The binder covers a patch of the target built from two helical stretches, the edges of two strands and the loops beside them. The patch is mixed: greasy side chains sit among many lysines, with an arginine, a histidine and a few acidic residues close by. The target is a ToxN/AbiQ family toxin of a type III toxin-antitoxin system, from Bacillota, and the sequence shown may be one domain of it. Toxins of this family are RNA-cutting enzymes held in check by an RNA antitoxin.

The binder is an antibody Fv, with a heavy chain (HC) and a light chain (LC). Every complex described here was modelled and every ranking computed from those models; nothing was measured.

Target sequence: MKKNGFYIIKDEFFRDFPDPYLRGNKKENRPHYYCIEDKNGIFWMIPMSTRVEKYKKIIDAKEKNNKKCDVLHILKLSNGKNNVFLIGDMFPVTENYIEREYTIKNNHLMLYNESEIILIEKKAKKVREMIKHGVKFTRTQPDVMKIFEKLVSLDKK

Starting design: VH: QVQLQQSAAELARPGASVKMSCKASGYTKPVKLKHWVKQRPGQGLEWIGYILLDSGILEYNQNFKDKTTLTADKSSSTAYMQLNSLTSEDSAVYYCARLVQYSKEQYWGQGTLVTVSA VL: DIVLTQSPASLAVSLGQRATISCRASESEDSLFFSFINWFQQTPGQPPKLLIYGDSKLASGVPARFSGSGSGTDFSLNIHPMEEDDTAMYFCQQTLGSLQTFGGGTKLEIK

Predicted structure:
Amino acid sequence: MKKNGFYIIKDEFFRDFPDPYLRGNKKENRPHYYCIEDKNGIFWMIPMSTRVEKYKKIIDAKEKNNKKCDVLHILKLSNGKNNVFLIGDMFPVTENYIEREYTIKNNHLMLYNESEIILIEKKAKKVREMIKHGVKFTRTQPDVMKIFEKLVSLDKK
Amino acid sequence: QVQLQQSAAELARPGASVKMSCKASGYTKPVKLKHWVKQRPGQGLEWIGYILLDSGILEYNQNFKDKTTLTADKSSSTAYMQLNSLTSEDSAVYYCARLVQYSKEQYWGQGTLVTVSA
Amino acid sequence: DIVLTQSPASLAVSLGQRATISCRASESEDSLFFSFINWFQQTPGQPPKLLIYGDSKLASGVPARFSGSGSGTDFSLNIHPMEEDDTAMYFCQQTLGSLQTFGGGTKLEIK
Repeated sequence: MKKNGFYIIKDEFFRDFPDPYLRGNKKENRPHYYCIEDKNGIFWMIPMSTRVEKYKKIIDAKEKNNKKCDVLHILKLSNGKNNVFLIGDMFPVTENYIEREYTIKNNHLMLYNESEIILIEKKAKKVREMIKHGVKFTRTQPDVMKIFEKLVSLDKK
Repeated sequence: QVQLQQSAAELARPGASVKMSCKASGYTKPVKLKHWVKQRPGQGLEWIGYILLDSGILEYNQNFKDKTTLTADKSSSTAYMQLNSLTSEDSAVYYCARLVQYSKEQYWGQGTLVTVSA
Repeated sequence: DIVLTQSPASLAVSLGQRATISCRASESEDSLFFSFINWFQQTPGQPPKLLIYGDSKLASGVPARFSGSGSGTDFSLNIHPMEEDDTAMYFCQQTLGSLQTFGGGTKLEIK
């Protein structure tokens, strides 16, 4: 798998790891951004949203209080459209749950802007480490540690 | 049972610095995420910041960024907080705590009393 | 900054009656994408003790007469029936990811 690329996750993953906040593909090709490789063949995926207006209000409110928002990032992708990285909703997968590369006009969608890649990775690494120590950043955050532990358990078998 | 054990009370003069410690002791698991909280007599609780011992990730409440320095010693699982340029406004009990919204596992130390007196 | 306003500042309740403590956050539920309300009890000379987490979840060893409710910007702690051991200070706390904000506190005593 190529880091900083977008992928489609198999429907099987969402059936194997049911969670009220872990949204499936919903009959659509929902892209997920691959930001961090972890040990045990685990990849951390960031779900994407097109609901820019909703999340911009949240980011603006947080920044008004002199704080950077670690759980959200808005970026215009190479297709000219703004998208939201839902960093607070990130979750781990193993490669067997990756269905395919997310493509636009038959090209694998990836990030290339180095400053944006570094910024997103910095936020994601912080959020991941805090989650591993019991922090829940958002009301919509899935039970990530339950998923992680189950994936690690399956690998040992 | 997990306990956060804090260093003894401090008596200091204005302009001095004090450094206090917080160490997890327990029979089950280490506490790596440590928050610091100030409570002046008869007043509420003020969040100072946190440090994550194994990664060194930290954040400050902006109001305490120039007043406090958070550090850690990984080998002893000890977090430290230094208060600089003490004034009478710094006289308070300082707690260390594991504060997580997701879990029942929240722990508080016994507090360290700091008294700043001319 | 997010401000938590507790009311009342002081409350006296007869044994067996209901005590209700309110906590209002300065930001609406739409901006609470990243926050939760916890409730703490504190007796003099002791650190705070967790009562309610995640808005309404009861902490371990806390009696069922404690309950938390609310949504949006308005949250409440209820104690029913009031017992002698409930005389203490009570604080709400808003968590915003790793950030913490505390309410001003409510002194609860037996009438």

Residues are numbered sequentially along each chain, not by an antibody scheme.

In the starting model, the heavy chain lay over the target helix carrying K126, E129, M130 and H133. HC L33 and Y50 packed on M130, L52 on E129 and H133, and I57 on K126 and E129. HC E59 formed a salt bridge with K126, D54 hydrogen-bonded to H133, and R98 reached the backbone of H133. HC Q101 and Y102 met K136. The first light-chain loop covered the rest: LC F33 and F34 packed around I58 and T138, while the backbones of L32, F33 and S35 bonded to R139. This was the first best design so far.

### Design 1: HC L52M, LC L32S

The substitutions were L to M at HC position 52, over the helix, and L to S at LC position 32, beside R139. The design ranked lower, and the start stayed the best design so far. HC M52 kept E129 and H133 and added M130, so the heavy chain lost little there. LC S32, however, was left with only a marginal contact to R139 in place of its backbone hydrogen bond. Losing that bond may have contributed to the drop.

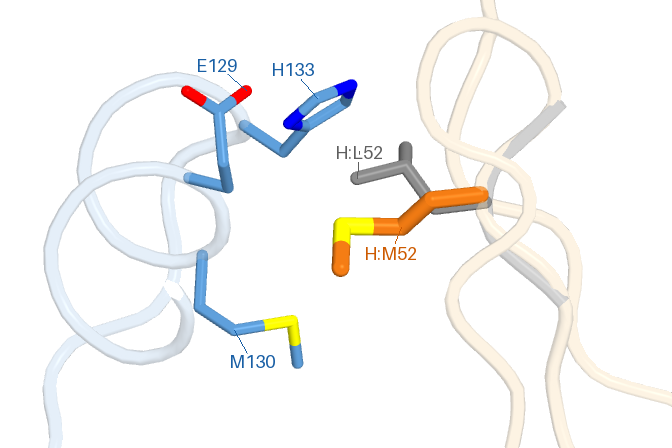
HC L52M beside target residues E129, M130 and H133, with the old side chain gray, the new one orange and the target's residues blue. In every panel, a dashed line is a polar contact in that particular model; some don't hold up in repeat predictions, and the text doesn't count them.

### Design 2: HC I57H, LC F36Y

This design carried I to H at HC position 57, at the K126 end of the helix, and F to Y at LC position 36, near R139. Its ranking was about level with the best design so far, which was kept. HC H57 still packed on K126 but no longer on E129. LC Y36 let go of K136 and T138 and gained a hydrogen bond to R139, and LC E29 formed salt bridges with K62 and K67. The new polar contacts probably made up for the lost packing.

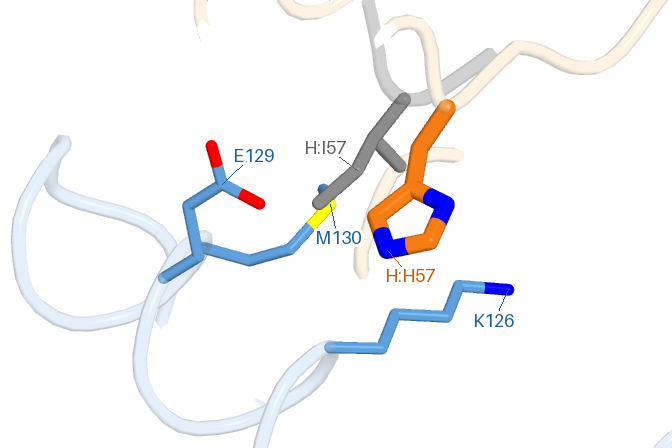
HC I57H beside target residues K126, E129 and M130.

### Design 3: HC L33V, HC Y102F, LC F34L

Three substitutions came together: L to V at HC position 33, Y to F at HC position 102 and F to L at LC position 34. They were predicted to be tolerated, with no real change in rank, and were not carried forward. The binder settled in a shifted pose. HC V33 touched H133 instead of M130, and HC F102 had no lasting partner. LC L34 left I58 and K62 for K136, T138 and R139, and its backbone paired with that of F137. HC R98 lost its bond to H133, so gains and losses seem to have balanced.

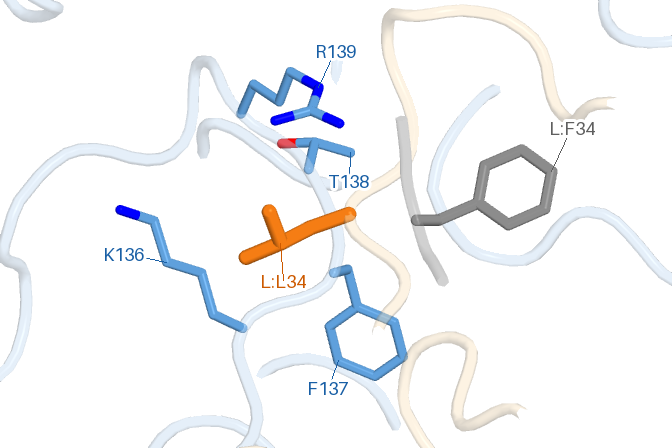
LC F34L beside target residues K136, F137, T138 and R139, with the old binder laid onto the new pose.

### Design 4: HC L33N, HC E59Y

Here L became N at HC position 33, over M130, and E became Y at HC position 59, opposite K126. The pair was predicted to be strongly damaging, and the best design so far stood. The model gave no binding pose firm enough to read contacts from. In the parent, HC E59 paired with K126, although it also sat near the like-charged D70. Tyrosine carries no charge to answer the lysine, which is a plausible part of the loss.

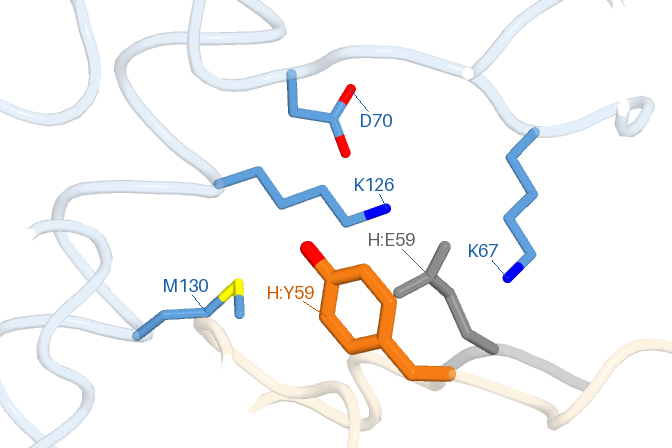
HC E59Y beside target residues K67, D70, K126 and M130.

### Design 5: HC Y50S, LC F34N

The substitutions were Y to S at HC position 50 and F to N at LC position 34. The model rated this design less likely to bind, so the start was retained. HC S50 no longer reached M130. LC N34 gave up its packing on I58 and K62 for faint contacts with F137, T138 and R139, and HC R98 lost its bond to the H133 backbone. Two aromatic rings had been replaced by small polar side chains, which probably cover greasy residues such as M130 and I58 less well.

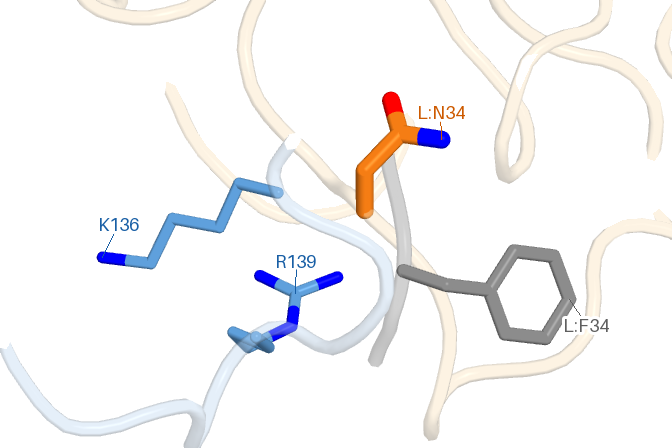
LC F34N beside target residues K136 and R139, with the old binder laid onto the new pose.

### Design 6: HC R98T, HC Q101W

Both substitutions fell in the third heavy-chain loop: R to T at position 98 and Q to W at position 101. Together they were expected to reduce affinity, and neither was kept. HC T98 made no steady contact, whereas R98 had bonded to the backbone of H133. HC W101 packed on V135 and K136 but gave up the hydrogen bond that Q101 made to the K136 backbone. The wider packing apparently did not repay the lost hydrogen bonds.

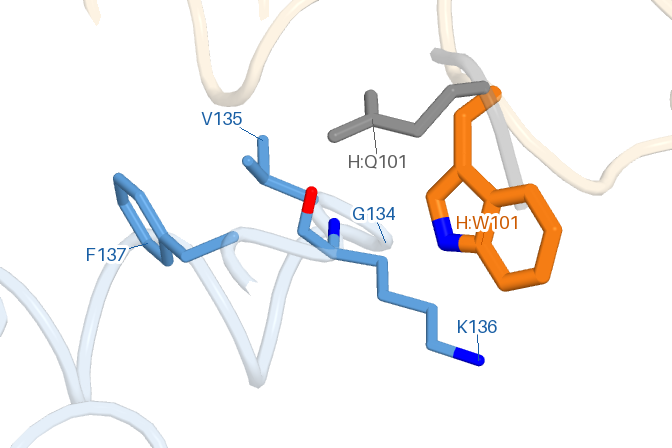
HC Q101W beside target residues G134, V135, K136 and F137.

### Design 7: HC L52K, HC D54Q, LC S35D

This design combined L to K at HC position 52, D to Q at HC position 54 and S to D at LC position 35. It ranked far lower, leaving the best design so far in place. No trustworthy pose emerged, so the new contacts are unknown. Before the change, HC L52 packed on E129 and H133, D54 hydrogen-bonded to H133, and the backbone of LC S35 bonded to R139. Putting a charged lysine where a greasy leucine had packed may have been costly, but the three effects cannot be separated.

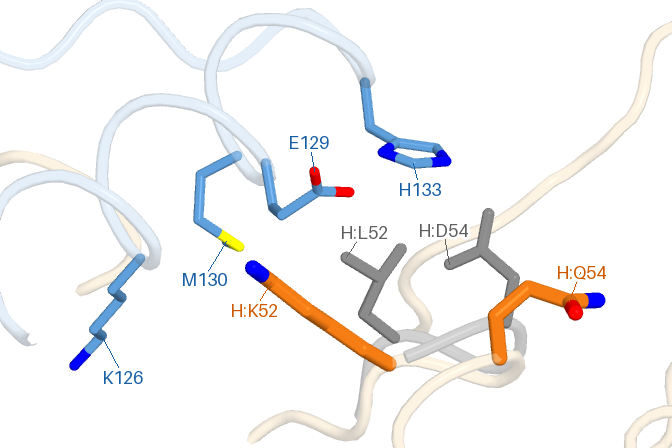
HC L52K and D54Q beside target residues K126, E129, M130 and H133, with the variant laid onto the earlier design's pose.

### Design 8: HC Y50F, HC L52F, HC Y102F

Phenylalanine replaced Y at HC position 50, L at HC position 52 and Y at HC position 102. The set was predicted to be severely damaging and was dropped. Again the model had no dependable pose. The parent residues had packed on M130, on E129 and H133, and on K136. HC Y102F had already been tolerated in other company, so the trouble more likely lay at 50 or 52, perhaps because phenylalanine is bulkier than the leucine it replaced.

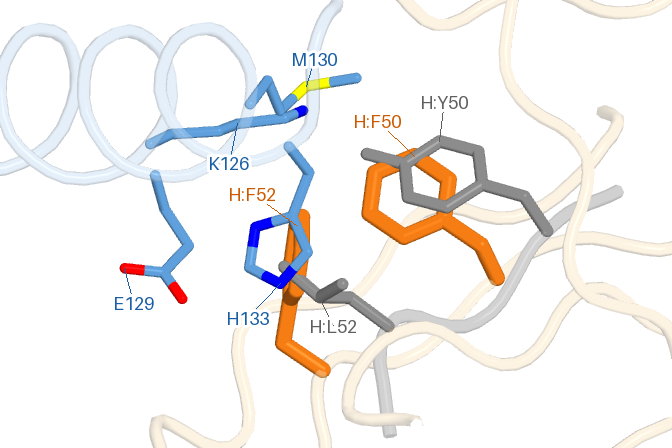
HC L52F and Y50F beside target residues K126, E129, M130 and H133.

### Design 9: HC L33I, HC L52I

Two leucines facing the helix became isoleucine, at HC positions 33 and 52. By the model the design was much less likely to bind, and the start remained the reference. HC I33 lost M130, while I52 picked up M130, kept H133 and gave up E129. On the light chain, F33 lost its backbone pairing with R139 and F34 its packing on K62. Isoleucine is as greasy as leucine but branches differently, so shape may matter here. Even so, these modest shifts do not fully explain so large a drop.

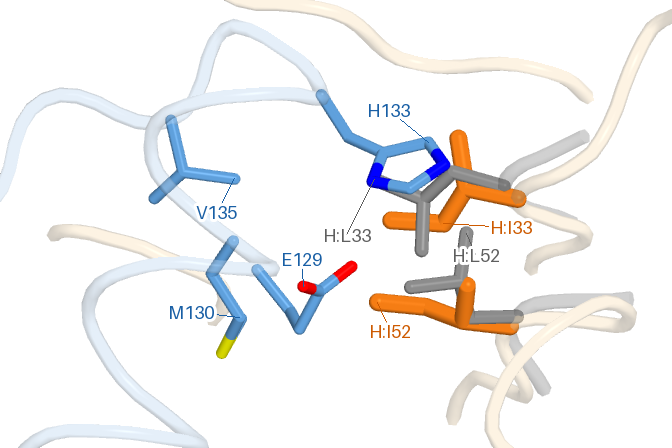
HC L52I and L33I beside target residues E129, M130, H133 and V135.

### Design 10: LC L32A, LC F33I, LC F34W

Three neighbours in the first light-chain loop changed: L to A at position 32, F to I at 33 and F to W at 34. The design ranked about the same, and the start was carried on. LC A32 kept the hydrogen bond to R139, as its backbone makes it. LC I33 kept its backbone pairing with R139 but lost its packing on Y55, I58, L72 and T138. LC W34 held I58 and T138 and added L72, so its large ring may have covered part of what I33 gave up.

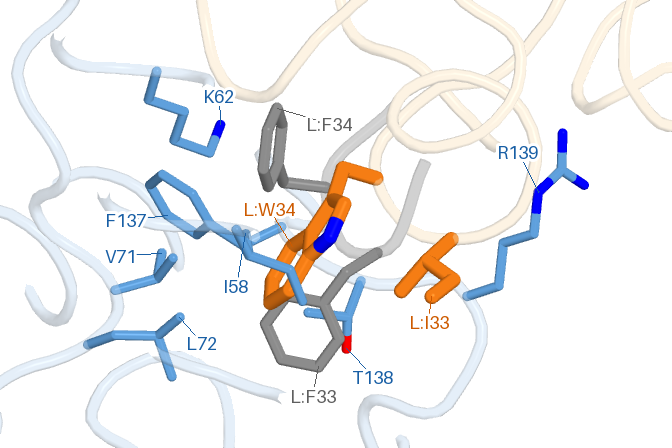
LC F33I and F34W beside target residues I58, K62, V71, L72, F137, T138 and R139.

### Design 11: HC Y102N, LC S31E, LC F34Y

The substitutions were Y to N at HC position 102, S to E at LC position 31 and F to Y at LC position 34. This design ranked higher and became the best design so far, with all three carried forward. The pose shifted. HC N102 lost K136, and LC E31 came to the edge of R139. LC Y34 packed on K136, F137, T138 and R139, and its backbone paired with that of F137. LC E29 formed salt bridges with K62 and K67, and D30 packed on I58. More acidic side chains near basic target residues is a likely benefit, though no single substitution can be credited.

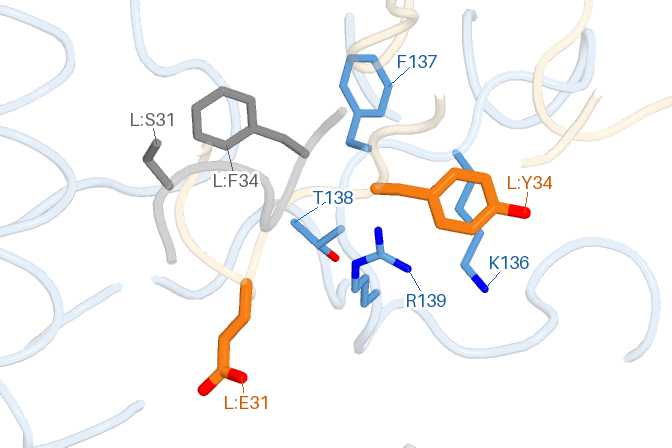
LC F34Y and S31E beside target residues K136, F137, T138 and R139, with the old binder laid onto the new pose.

### Design 12: HC I57L, LC Y34R, LC S35M

Built on the new best, this design took I to L at HC position 57, Y to R at LC position 34 and S to M at LC position 35. It was predicted to be heavily damaging and was set aside. HC L57 kept K126 but not E129. LC R34 still packed on R139, now with like charges close together, and lost its pairing with F137. LC M35 lost its backbone bond to R139, and E29 lost both lysines. Repulsion between the two arginines is a reasonable suspect.

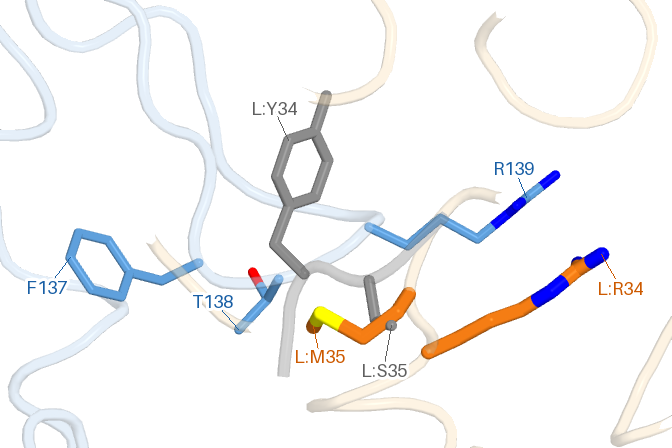
LC Y34R and S35M beside target residues F137, T138 and R139, with the old binder laid onto the new pose.

### Design 13: HC Q101I, LC L32Y

Q became I at HC position 101, and L became Y at LC position 32. The pair was expected to enhance affinity, and the design replaced its parent as the best so far. HC I101 exchanged its contacts with K136 for packing on V135. LC Y32 kept I58, L72, T138 and the backbone pairing with R139, and added Y55. Some bonds went: LC E27 lost N65, and S35 lost R139. The larger aromatic ring at LC 32 probably covers the greasy pocket more fully, but the share owed to each substitution is unknown.

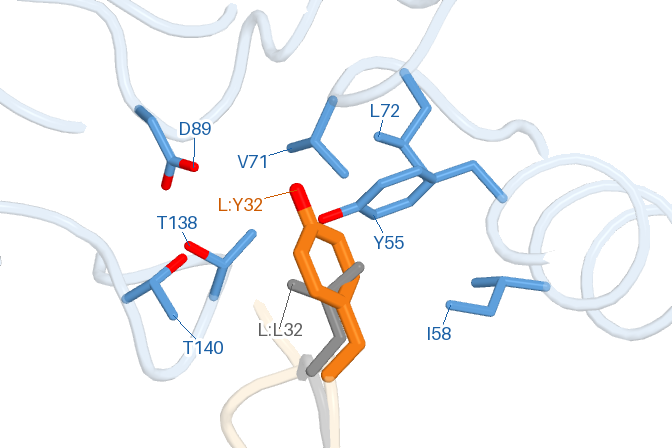
LC L32Y beside target residues Y55, I58, V71, L72, D89, T138 and T140.

### Design 14: HC D54E, HC I101K, LC F33L

The next substitutions were D to E at HC position 54, I to K at HC position 101 and F to L at LC position 33. The design fell far down the ranking, and its parent was kept. HC E54 retained only a glancing contact with H133, without the hydrogen bond. HC K101 lost V135 and merely brushed G134. LC L33 held I58 and K62 but dropped C69 and V71. A charged lysine is a poor match for V135, which may explain part of the loss.

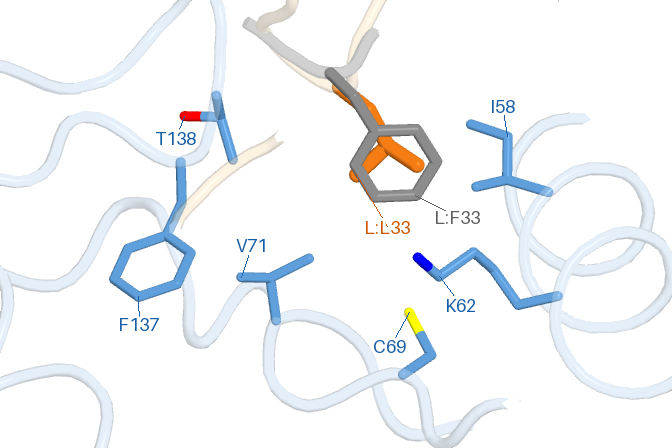
LC F33L beside target residues I58, K62, C69, V71, F137 and T138.

### Design 15: HC S103N, HC E105L

Both substitutions lay late in the third heavy-chain loop: S to N at position 103 and E to L at position 105. They made no appreciable difference to the ranking, and the best design so far was unchanged. Neither position had a steady target contact before or after. With nothing of the target in reach, a neutral result is what one would expect.

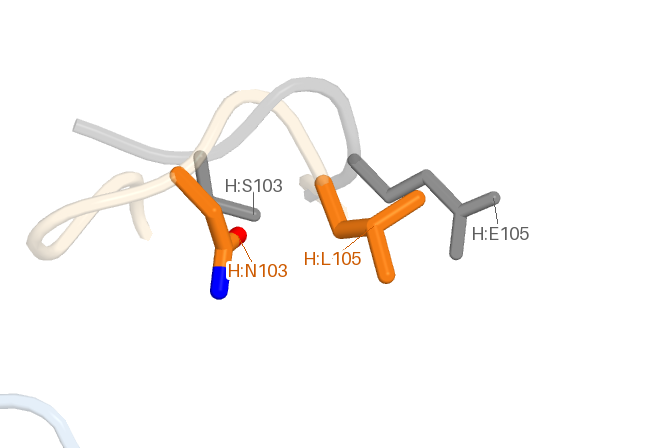
HC S103N and E105L, with no target residue close enough to be drawn.

### Design 16: HC E59M, LC E31L, LC F33M

This design combined E to M at HC position 59, E to L at LC position 31 and F to M at LC position 33. The model judged it far less likely to bind, and nothing was carried forward. No reliable pose was found. The parent had a salt bridge from HC E59 to K126, a backbone hydrogen bond from LC E31 to R139, and LC F33 packed on I58, K62, C69 and V71. Removing two negative charges that faced basic residues probably hurt.

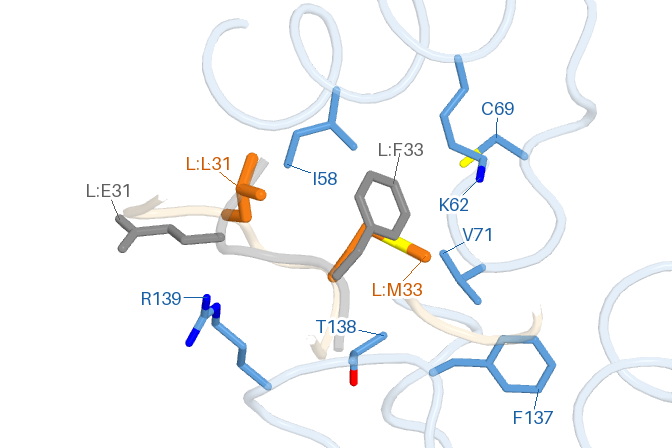
LC F33M and E31L beside target residues I58, K62, C69, V71, F137, T138 and R139.

### Design 17: HC I101Q, LC Y32F, LC Y34F

The substitutions were I to Q at HC position 101 and Y to F at LC positions 32 and 34. They were predicted to be badly damaging together, so the parent stood. HC Q101 swapped V135 for a hydrogen bond to the K136 backbone. LC F32 kept its contacts and added V71, and F34 kept all of its own. LC E29 lost its salt bridge with K67. The contacts barely account for such a large fall; the missing tyrosine hydroxyls may matter in ways they do not show.

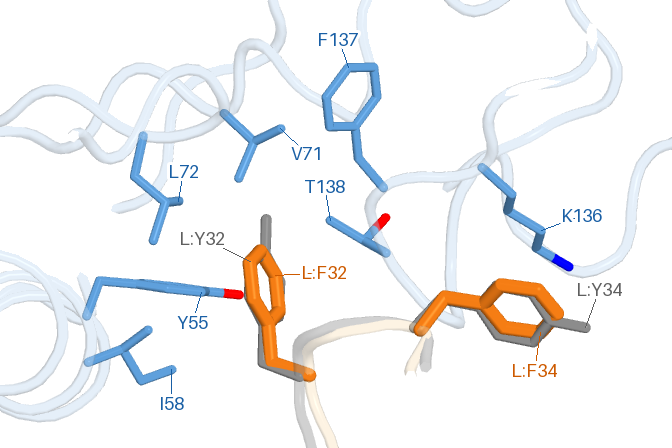
LC Y32F and Y34F beside target residues Y55, I58, V71, L72, K136, F137 and T138.

### The best design overall

The best design was the one that added HC Q101I and LC L32Y to HC Y102N, LC S31E and LC F34Y. It ranked far higher than the start, and its modelled interface was a confident one, though whether it binds is unknown.

Final design: VH: QVQLQQSAAELARPGASVKMSCKASGYTKPVKLKHWVKQRPGQGLEWIGYILLDSGILEYNQNFKDKTTLTADKSSSTAYMQLNSLTSEDSAVYYCARLVINSKEQYWGQGTLVTVSA VL: DIVLTQSPASLAVSLGQRATISCRASESEDEYFYSFINWFQQTPGQPPKLLIYGDSKLASGVPARFSGSGSGTDFSLNIHPMEEDDTAMYFCQQTLGSLQTFGGGTKLEIK

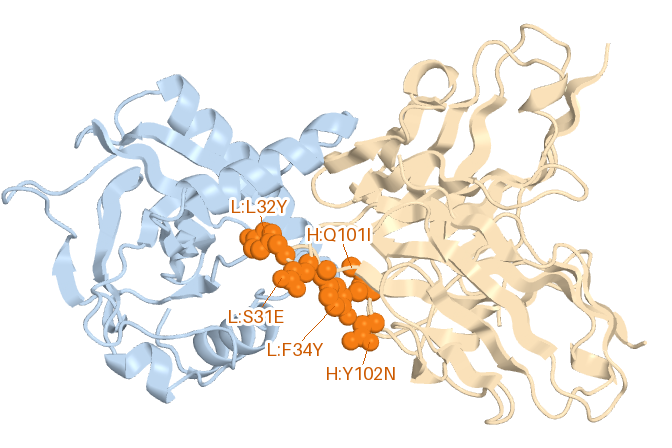
The whole final complex, with the target pale blue, the binder pale orange and the side chains that differ from the start shown as orange spheres.

### What this target wants from a binder

Substitutions were always tried in groups, so these lessons are what the predictions favor, not proof about single residues.

Over the helix with M130 and H133, they favor greasy side chains of the right shape. HC L52 was never improved on: M, K, F and I all came in designs that ranked lower. HC L33 allowed V in one design, but N and I appeared only in poor ones. HC Y50 was best left alone, since S and F both came with losses.

Facing the basic residues, the predictions favor acids. HC E59 opposite K126 is the clearest case, as both designs that removed it fell far. HC D54, near H133, was also best kept, and even E in its place came with a large loss. On the light chain, E31 near R139 and E29 near the lysines belong to the best design. An added arginine at LC 34 or lysine at HC 101 is best avoided.

In the first light-chain loop, aromatic residues suit the greasy pocket around I58 and L72. The best design has Y at 32, F at 33 and Y at 34. Small polar residues at 32 and 34 came with lower ranks, although A at 32 and I at 33 were tolerated in one design. LC S35 was best unchanged.

In the third heavy-chain loop, R98 is worth keeping for its bond to the H133 backbone, and I at 101 suits V135. Position 102 need not touch the target, and 103 and 105 look free to vary.